# Substitutions in a minibinder designed against a Rhodococcus MPT63-like protein

The target was an MPT63-like domain-containing protein from Rhodococcus, possibly a single domain of it.

Target sequence: MKRTLIPTVLVALALTAACTSTSTPETATLGGGDSPATSAPAEGGSSGGSDAPAAAGSALTIDSNGATREVTIEGYGPATPAQYGLPATGELVQVTVTIRGIEGTTQLNPLYFTARAEDGTSYQAALGAIDGQLDVGTVPAGDVIRGAVAFDVTGAPVQSIRYTDELGGQLGTWNVQ

Starting binder sequence: NDFYENEKPYQKLIKRVKKKYGKKGAKILRKQIYRYLGFKEDDYDDLEEIYEKYGDDDDEDLKQYFKELKKKLQ

Predicted structure:
Amino acid sequence: MKRTLIPTVLVALALTAACTSTSTPETATLGGGDSPATSAPAEGGSSGGSDAPAAAGSALTIDSNGATREVTIEGYGPATPAQYGLPATGELVQVTVTIRGIEGTTQLNPLYFTARAEDGTSYQAALGAIDGQLDVGTVPAGDVIRGAVAFDVTGAPVQSIRYTDELGGQLGTWNVQ
Amino acid sequence: NDFYENEKPYQKLIKRVKKKYGKKGAKILRKQIYRYLGFKEDDYDDLEEIYEKYGDDDDEDLKQYFKELKKKLQ
Repeated sequence: MKRTLIPTVLVALALTAACTSTSTPETATLGGGDSPATSAPAEGGSSGGSDAPAAAGSALTIDSNGATREVTIEGYGPATPAQYGLPATGELVQVTVTIRGIEGTTQLNPLYFTARAEDGTSYQAALGAIDGQLDVGTVPAGDVIRGAVAFDVTGAPVQSIRYTDELGGQLGTWNVQ
Repeated sequence: NDFYENEKPYQKLIKRVKKKYGKKGAKILRKQIYRYLGFKEDDYDDLEEIYEKYGDDDDEDLKQYFKELKKKLQ
């Protein structure tokens, strides 16, 4: 009696690896053979870095300055101005940023996010323009922070969002559409 | 409303942004205010010199800073 089912759910996902008779695959003996990696591969752009721009809503895993975090940028669109903020000169837009701390302590600042137009124009965060904009702070391992970053688009339309460290080193880029 | 008629919301905004985002954030906000008020980018360094001379975070210093800005707009 043979059960091809090597954990059928795992088999549906994991038996894509070359099968050996005793191994459930694929990486089976590591850490007791459970499959934490199954979730990770669904996030295709998981290599940290500044290669190609990620799709909107995708997560990038970034390892920099002694900390590892997962960053997602999504929800690009018009923003509602704060009642007592500086009025926008152009179109006020925002994105939603989610940062999940993985290891170490990640520094958090809305000024680490810059909007970029196709013609090379850059827009800094429009500070105090919206309610609910990201604070300055930290994201420890195991914590999740979510907030908006607004931009006053006075020129060419935004194409992407760039994430940098405090020295301006590029950590990741997302298309807004 | 307009900066010429009521600068108190801008004073409050500068204080709030400095508390939340620090001195670097407040400087960036001041430049955003200059752009909103219609100053040319070539003038921003001179405007920051005015802030360094007068704008030391208390209400009276900010009043003096905005008084000087109004002079430069005319």

All structures and binding effects were predicted from computer models rather than measured.

## Trial 1: leucine in place of Tyr21, serine in place of Ile28, tyrosine in place of Gln32

Binder Tyr21, in helix 1, lay against target Pro110, Leu127 and Val136 and hydrogen-bonded to the Leu134 backbone. In binder helix 2, Ile28 touched target Leu111, Gln124 and Leu127, while Gln32 bonded to the backbone of target Ala125 and Leu127.

Predicted binding was much weaker than for the parent, the starting design. No reliable pose emerged, though polar serine may have suited the leucine-rich surface poorly.

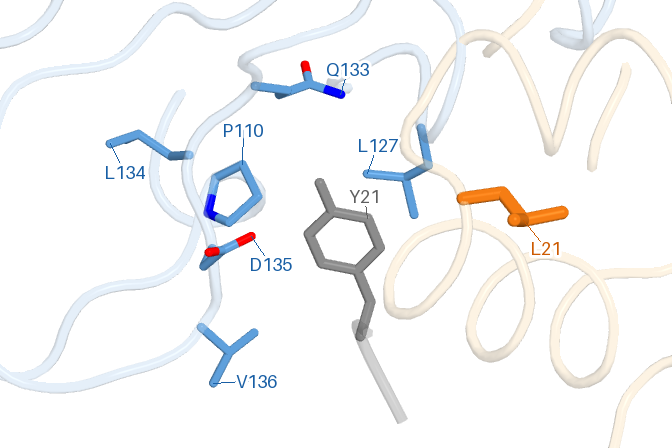
Leucine in place of Tyr21, on the parent's pose near target Pro110, Leu127 and Val136 (old side chain gray, new orange, target blue). Throughout, dashed lines are the polar contacts of just the one model drawn; the text goes by what most predictions agree on, which may be fewer bonds.

## Trial 2: lysine in place of Arg16, isoleucine in place of Lys20

In binder helix 1, Arg16 hydrogen-bonded to the backbone of target Tyr84, and Lys20 formed a salt bridge with target Asp135.

The variant scored below the parent. Its placement was uncertain, and isoleucine could not have kept the salt bridge, but neither substitution was tested alone.

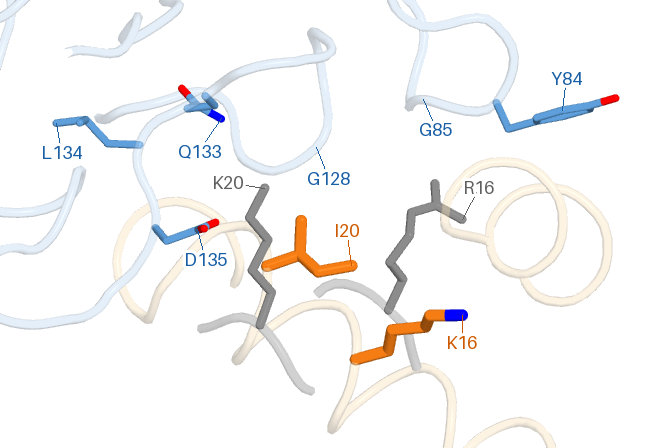
Lysine in place of Arg16 and isoleucine in place of Lys20, on the parent's pose near target Tyr84 and Asp135.

## Trial 3: glutamine in place of Tyr10, histidine in place of Tyr21

Binder Tyr10, in helix 1, rested on target Leu86, and Tyr21 covered target Pro110, Leu127 and Val136.

The pair was predicted to be deleterious. Without a dependable pose, one could only suspect that the more polar replacements matched these hydrophobic partners less well.

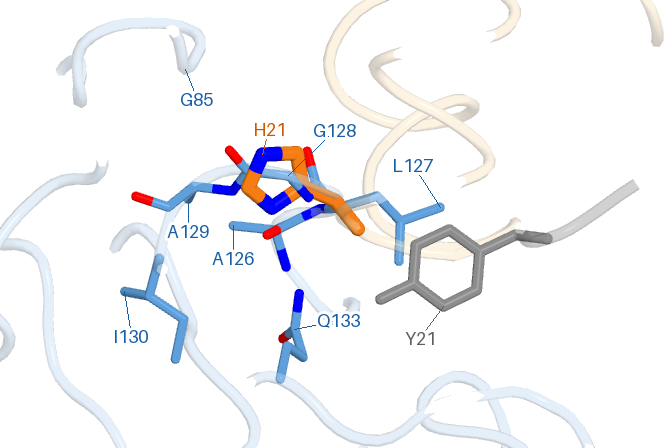
Histidine in place of Tyr21, on the parent's pose near target Leu127 and Gln133.

## Trial 4: lysine in place of Arg35, phenylalanine in place of Tyr36

In binder helix 2, Arg35 touched and hydrogen-bonded to target Thr154, while Tyr36 lay over target Leu86 and Pro87.

Predicted affinity was far lower, and the binder could not be placed with confidence. Both substitutions were conservative, yet each removed hydrogen-bonding capacity, which may have mattered.

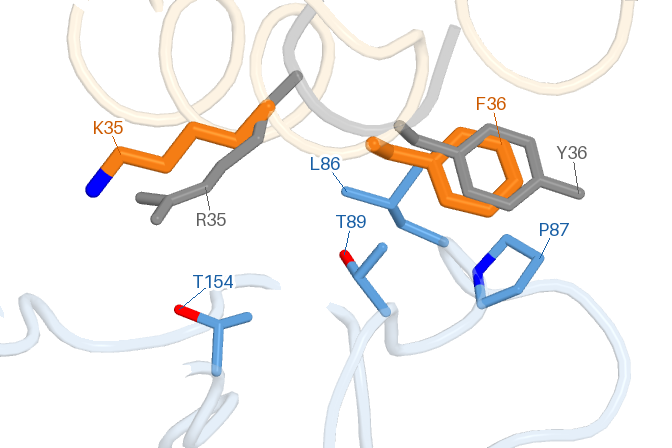
Lysine in place of Arg35 and phenylalanine in place of Tyr36, near target Leu86, Pro87 and Thr154.

## Trial 5: phenylalanine in place of Tyr10, isoleucine in place of Leu13, phenylalanine in place of Tyr21

Binder Tyr10 and Leu13 both met target Leu86, with Leu13 also touching Gly85. Binder Tyr21 hydrogen-bonded to the backbone of target Leu134.

These helix 1 substitutions were predicted to destabilize the complex greatly. No trustworthy pose showed why, although they removed two hydroxyls and added a β-branched residue, which helices accommodate less readily.

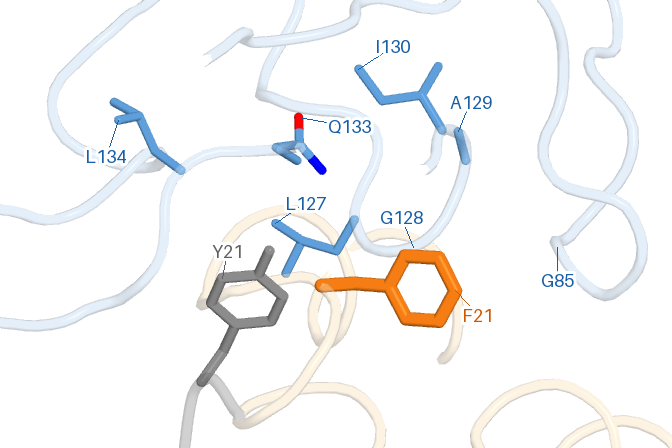
Phenylalanine in place of Tyr21, on the parent's pose near target Leu127 and Leu134.

## Trial 6: methionine in place of Leu13, valine in place of Arg16, threonine in place of Tyr21

Binder Leu13 and Arg16 engaged the target's Tyr84–Leu86 loop, while Tyr21 reached target Pro110, Leu127, Leu134 and Val136.

This variant scored above the parent and replaced it. The pose shifted, leaving Met13 and Val16 without persistent contacts and Thr21 against target Leu111. Binder Tyr10, Val17 and Lys20 lost their interactions with target Leu86, Leu127 and Asp135, respectively. In exchange, binder Gln32 packed against target Ala126 and Leu127, and Gln64 against target Tyr84. Loosening helix 1 may have let helices 2 and 4 sit better, so its original contacts were apparently dispensable.

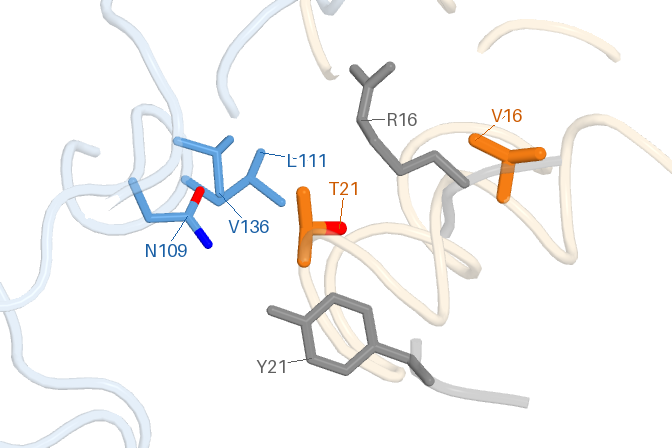
Threonine in place of Tyr21 and valine in place of Arg16, with the old binder on the new pose, near target Asn109, Leu111 and Val136.

## Trial 7: leucine in place of Lys20, asparagine in place of Arg35, arginine in place of Lys72

Binder Lys20 now only grazed target Asn109 and Val136, and Arg35 formed a salt bridge with target Asp152. Binder Lys72, in helix 4, touched target Gly128 and Gln133 and paired with Asp131.

The variant scored far below the new parent and had no settled pose. Asparagine lacked the charge for Asp152, and arginine may have fitted the Lys72 site poorly despite staying positive.

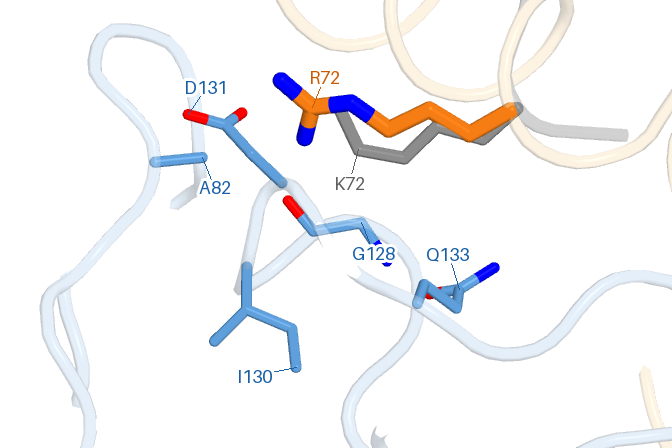
Arginine in place of Lys72, on the parent's pose near target Gly128, Asp131 and Gln133.

## Trial 8: glutamate in place of Lys20, asparagine in place of Gln64, isoleucine in place of Leu73

In binder helix 4, Gln64 lay against target Tyr84, and Leu73 brushed target Gln133 and Val136. Binder Lys20 remained peripheral.

Predicted binding was much weaker, with no reliable pose. Asparagine may have been too short to reach Tyr84, and the charge reversal may have been unfavorable against this acidic target.

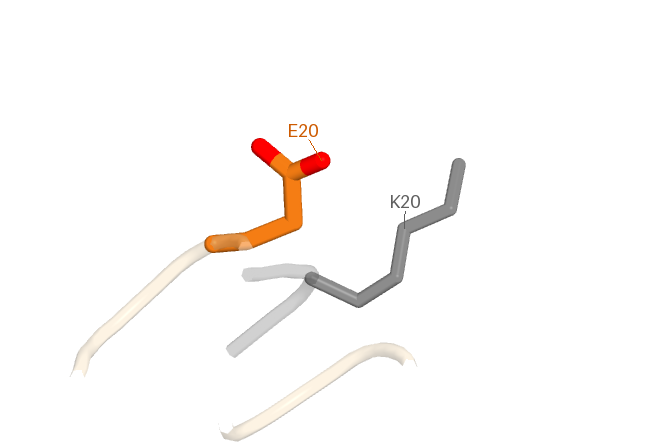
Glutamate in place of Lys20, on the parent's pose, with no target residue close enough to draw.

## Trial 9: alanine in place of Gly25, asparagine in place of Gln32, phenylalanine in place of Tyr65

Binder Gly25, in helix 2, lightly touched target Leu111 and Leu127. Binder Gln32 and Tyr65 (helix 4) both hydrogen-bonded to the backbone of target Leu127, with Tyr65 also contacting target Gly85, Leu86 and Gly128.

The combination was predicted to be strongly deleterious. The pose was unresolved, but shortening the amide and removing the hydroxyl plausibly broke both bonds to Leu127.

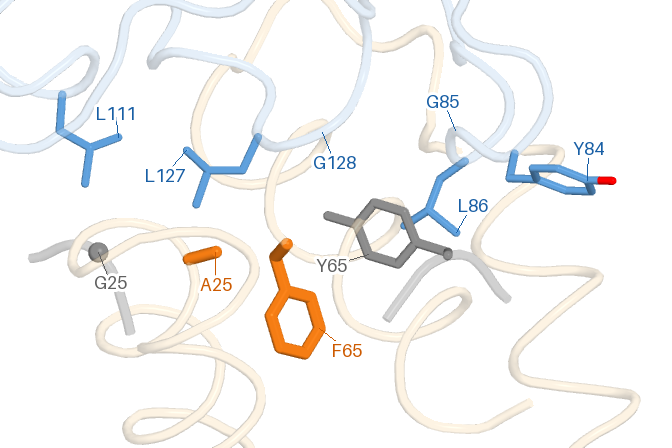
Alanine in place of Gly25 and phenylalanine in place of Tyr65, on the parent's pose near target Leu86, Leu111 and Leu127.

## Trial 10: valine in place of Ile28, methionine in place of Gln64

Binder Ile28 sat among target Leu111, Gln124 and Leu127, and Gln64 leaned on target Tyr84.

Predicted affinity was much higher, and this variant became the parent. Both new residues kept their predecessors' partners. Binder Thr21 gained a backbone hydrogen bond with target Asn109, and binder Lys24 met target Leu111. The smaller valine may have allowed a closer approach, while methionine offered the aromatic ring a flexible, nonpolar partner. Their contributions were not separated.

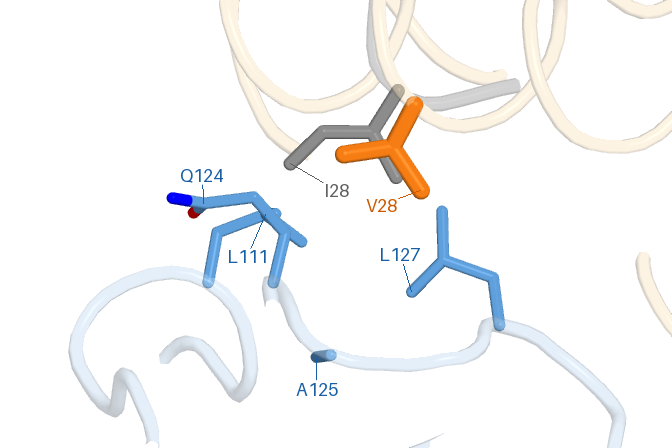
Valine in place of Ile28, near target Leu111, Gln124 and Leu127.

## Trial 11: alanine in place of Val28, phenylalanine in place of Tyr36 and Tyr65

Binder Val28 contacted target Leu111, Gln124 and Leu127. Binder Tyr36 and Tyr65 shared target Leu86, and Tyr65 also bonded to the target's Leu127 backbone.

The variant scored far below the parent. In a different pose, Ala28 reached only Leu111, Phe65 had no lasting contact, and Phe36 still covered target Leu86 and Pro87. Alanine was probably too small, and the missing hydroxyl may have released position 65.

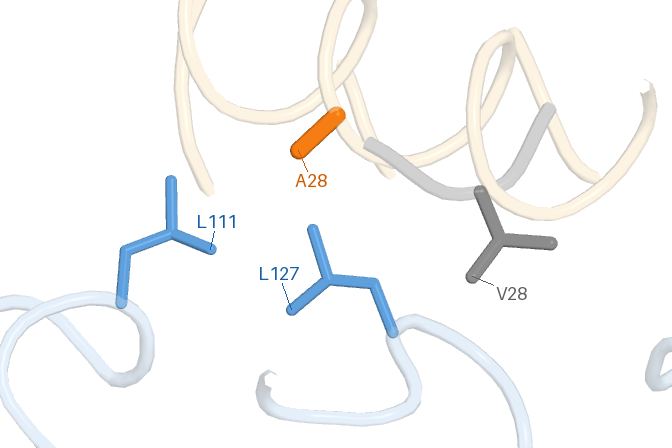
Alanine in place of Val28, with the old binder on the new pose, near target Leu111 and Leu127.

## Trial 12: glutamate in place of Arg35, phenylalanine in place of Tyr36

Binder Arg35 only skimmed target Thr89 and Thr154, while Tyr36 rested on target Leu86 and Pro87.

The substitutions were predicted to destabilize the complex considerably. Phe36 kept its partners, but Glu35 found none. The pose shifted, bringing binder Met13 onto target Gly85 and Leu86 and binder Val17 onto target Leu127, while binder Thr21 and Lys24 lost their hold around target Asn109 and Leu111. Repulsion between glutamate and target Asp152 may have contributed.

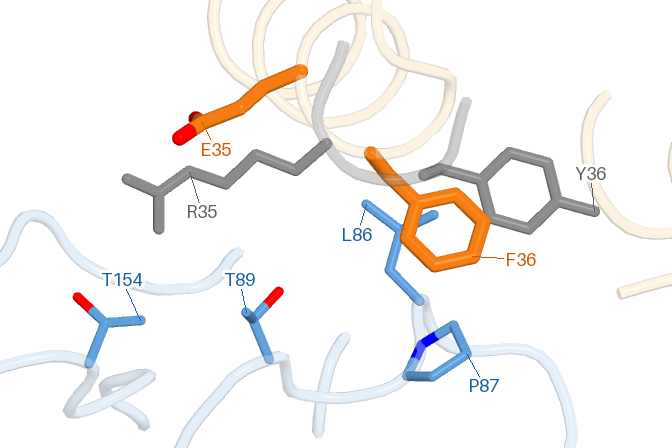
Glutamate in place of Arg35 and phenylalanine in place of Tyr36, near target Leu86, Pro87, Thr89 and Thr154.

## Trial 13: arginine in place of Gln32, glutamate in place of Lys72

Binder Gln32 lay along target Ala126 and Leu127, bonding to the latter's backbone. Binder Lys72 formed a salt bridge with target Asp131.

Predicted affinity was far lower, and no dependable pose was found. Glutamate probably repelled Asp131, and arginine may have been too long for the glutamine's site.

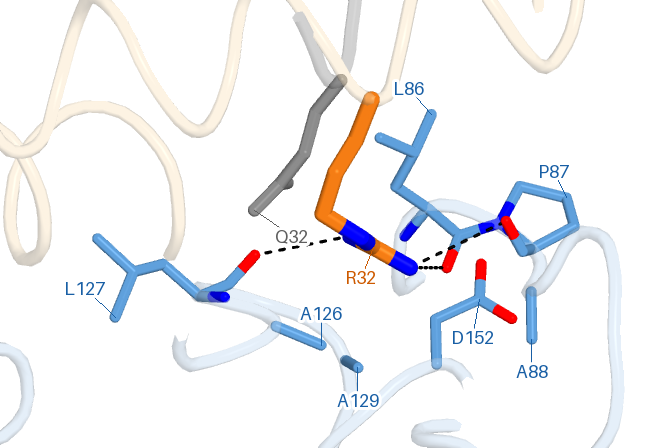
Arginine in place of Gln32, near target Ala126, Leu127 and Asp152.

## Trial 14: asparagine in place of Gln32, glycine in place of Glu60

Binder Gln32 hydrogen-bonded to the backbone of target Leu127, whereas Glu60, in helix 4, had no regular target partner.

The pair was predicted to be highly deleterious, and the pose was uncertain. The shorter amide may have missed the backbone, or glycine may have loosened the helix.

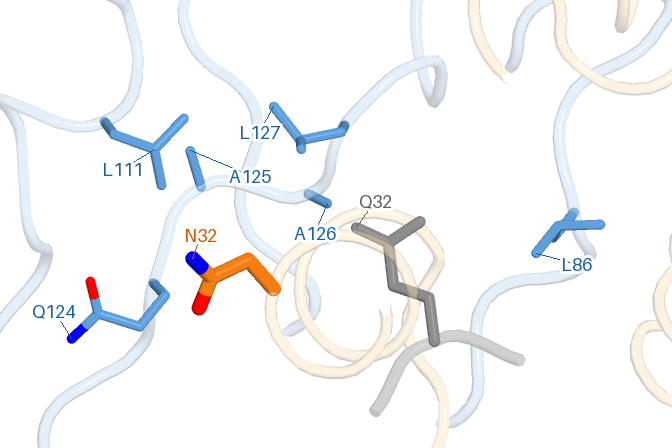
Asparagine in place of Gln32, on the parent's pose near target Ala126 and Leu127.

## Trial 15: asparagine in place of Gln32, glutamine in place of Met64, phenylalanine in place of Tyr65

Binder Gln32 and Tyr65 held the backbone of target Leu127, and Met64 lay against target Tyr84.

Predicted binding was much weaker, and the binder lacked a clear placement. As in trial 9, both backbone bonds were probably lost, here alongside a return to a polar partner for Tyr84.

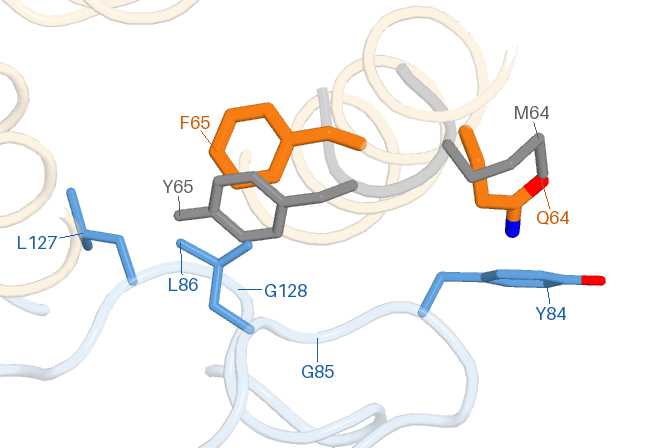
Glutamine in place of Met64 and phenylalanine in place of Tyr65, on the parent's pose near target Tyr84, Leu86 and Leu127.

## Trial 16: phenylalanine in place of Lys20, leucine in place of Lys72

Binder Lys20 made glancing contact with target Val136. Binder Lys72 touched target Gly128 and Gln133 and paired with Asp131.

The variant scored far below the parent, without a reliable pose. Losing the salt bridge and two positive charges was a plausible cause.

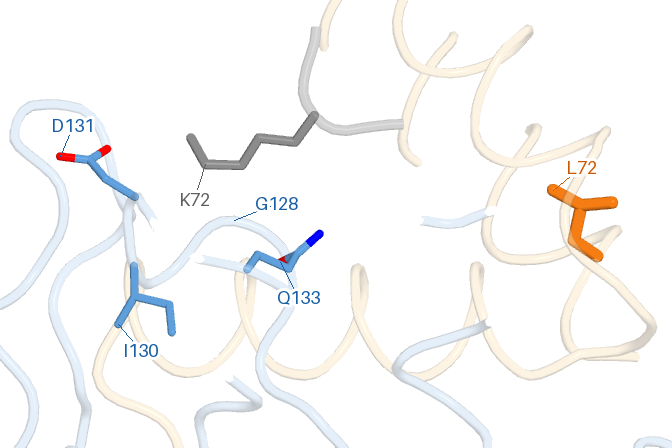
Leucine in place of Lys72, on the parent's pose near target Gly128, Asp131 and Gln133.

## Final design and the target's predicted preferences

The best design came from trial 10 and carried Met13, Val16, Thr21, Val28 and Met64. It scored far above the starting design, with a confidently modelled interface.

Final binder sequence: NDFYENEKPYQKMIKVVKKKTGKKGAKVLRKQIYRYLGFKEDDYDDLEEIYEKYGDDDDEDLKMYFKELKKKLQ

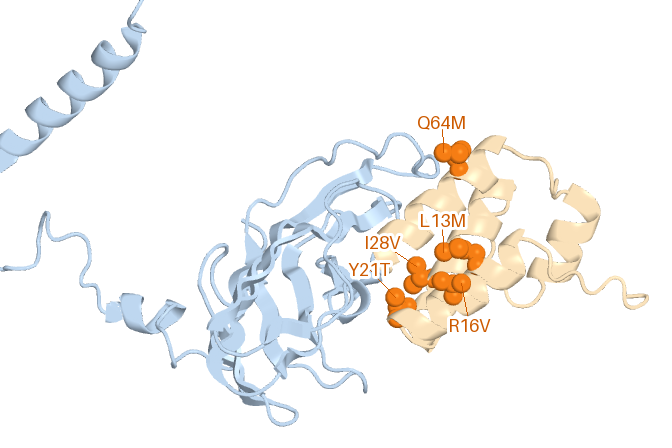
The final complex, with the target pale blue, the binder pale orange and substituted side chains as orange spheres.

The predictions favored binder helices 2 and 4 converging on target Leu127. Binder Gln32 and Tyr65 hydrogen-bonded to its backbone, while Val28 and Leu69 packed against it. Binder Thr21, Lys24 and Val28 surrounded target Leu111. At the target's Tyr84–Pro87 loop, the favored binder residues were nonpolar Met64, alongside Glu68, on Tyr84, and aromatic Tyr36 on Leu86 and Pro87. Binder Lys72 supplied a positive charge for target Asp131.

Because substitutions always came in groups, individual preferences remained inferences. The predictions argued against changing the length of binder Gln32, removing the hydroxyl of Tyr36 or Tyr65, shrinking position 28 below valine, or replacing Lys20, Arg35 or Lys72, especially with glutamate.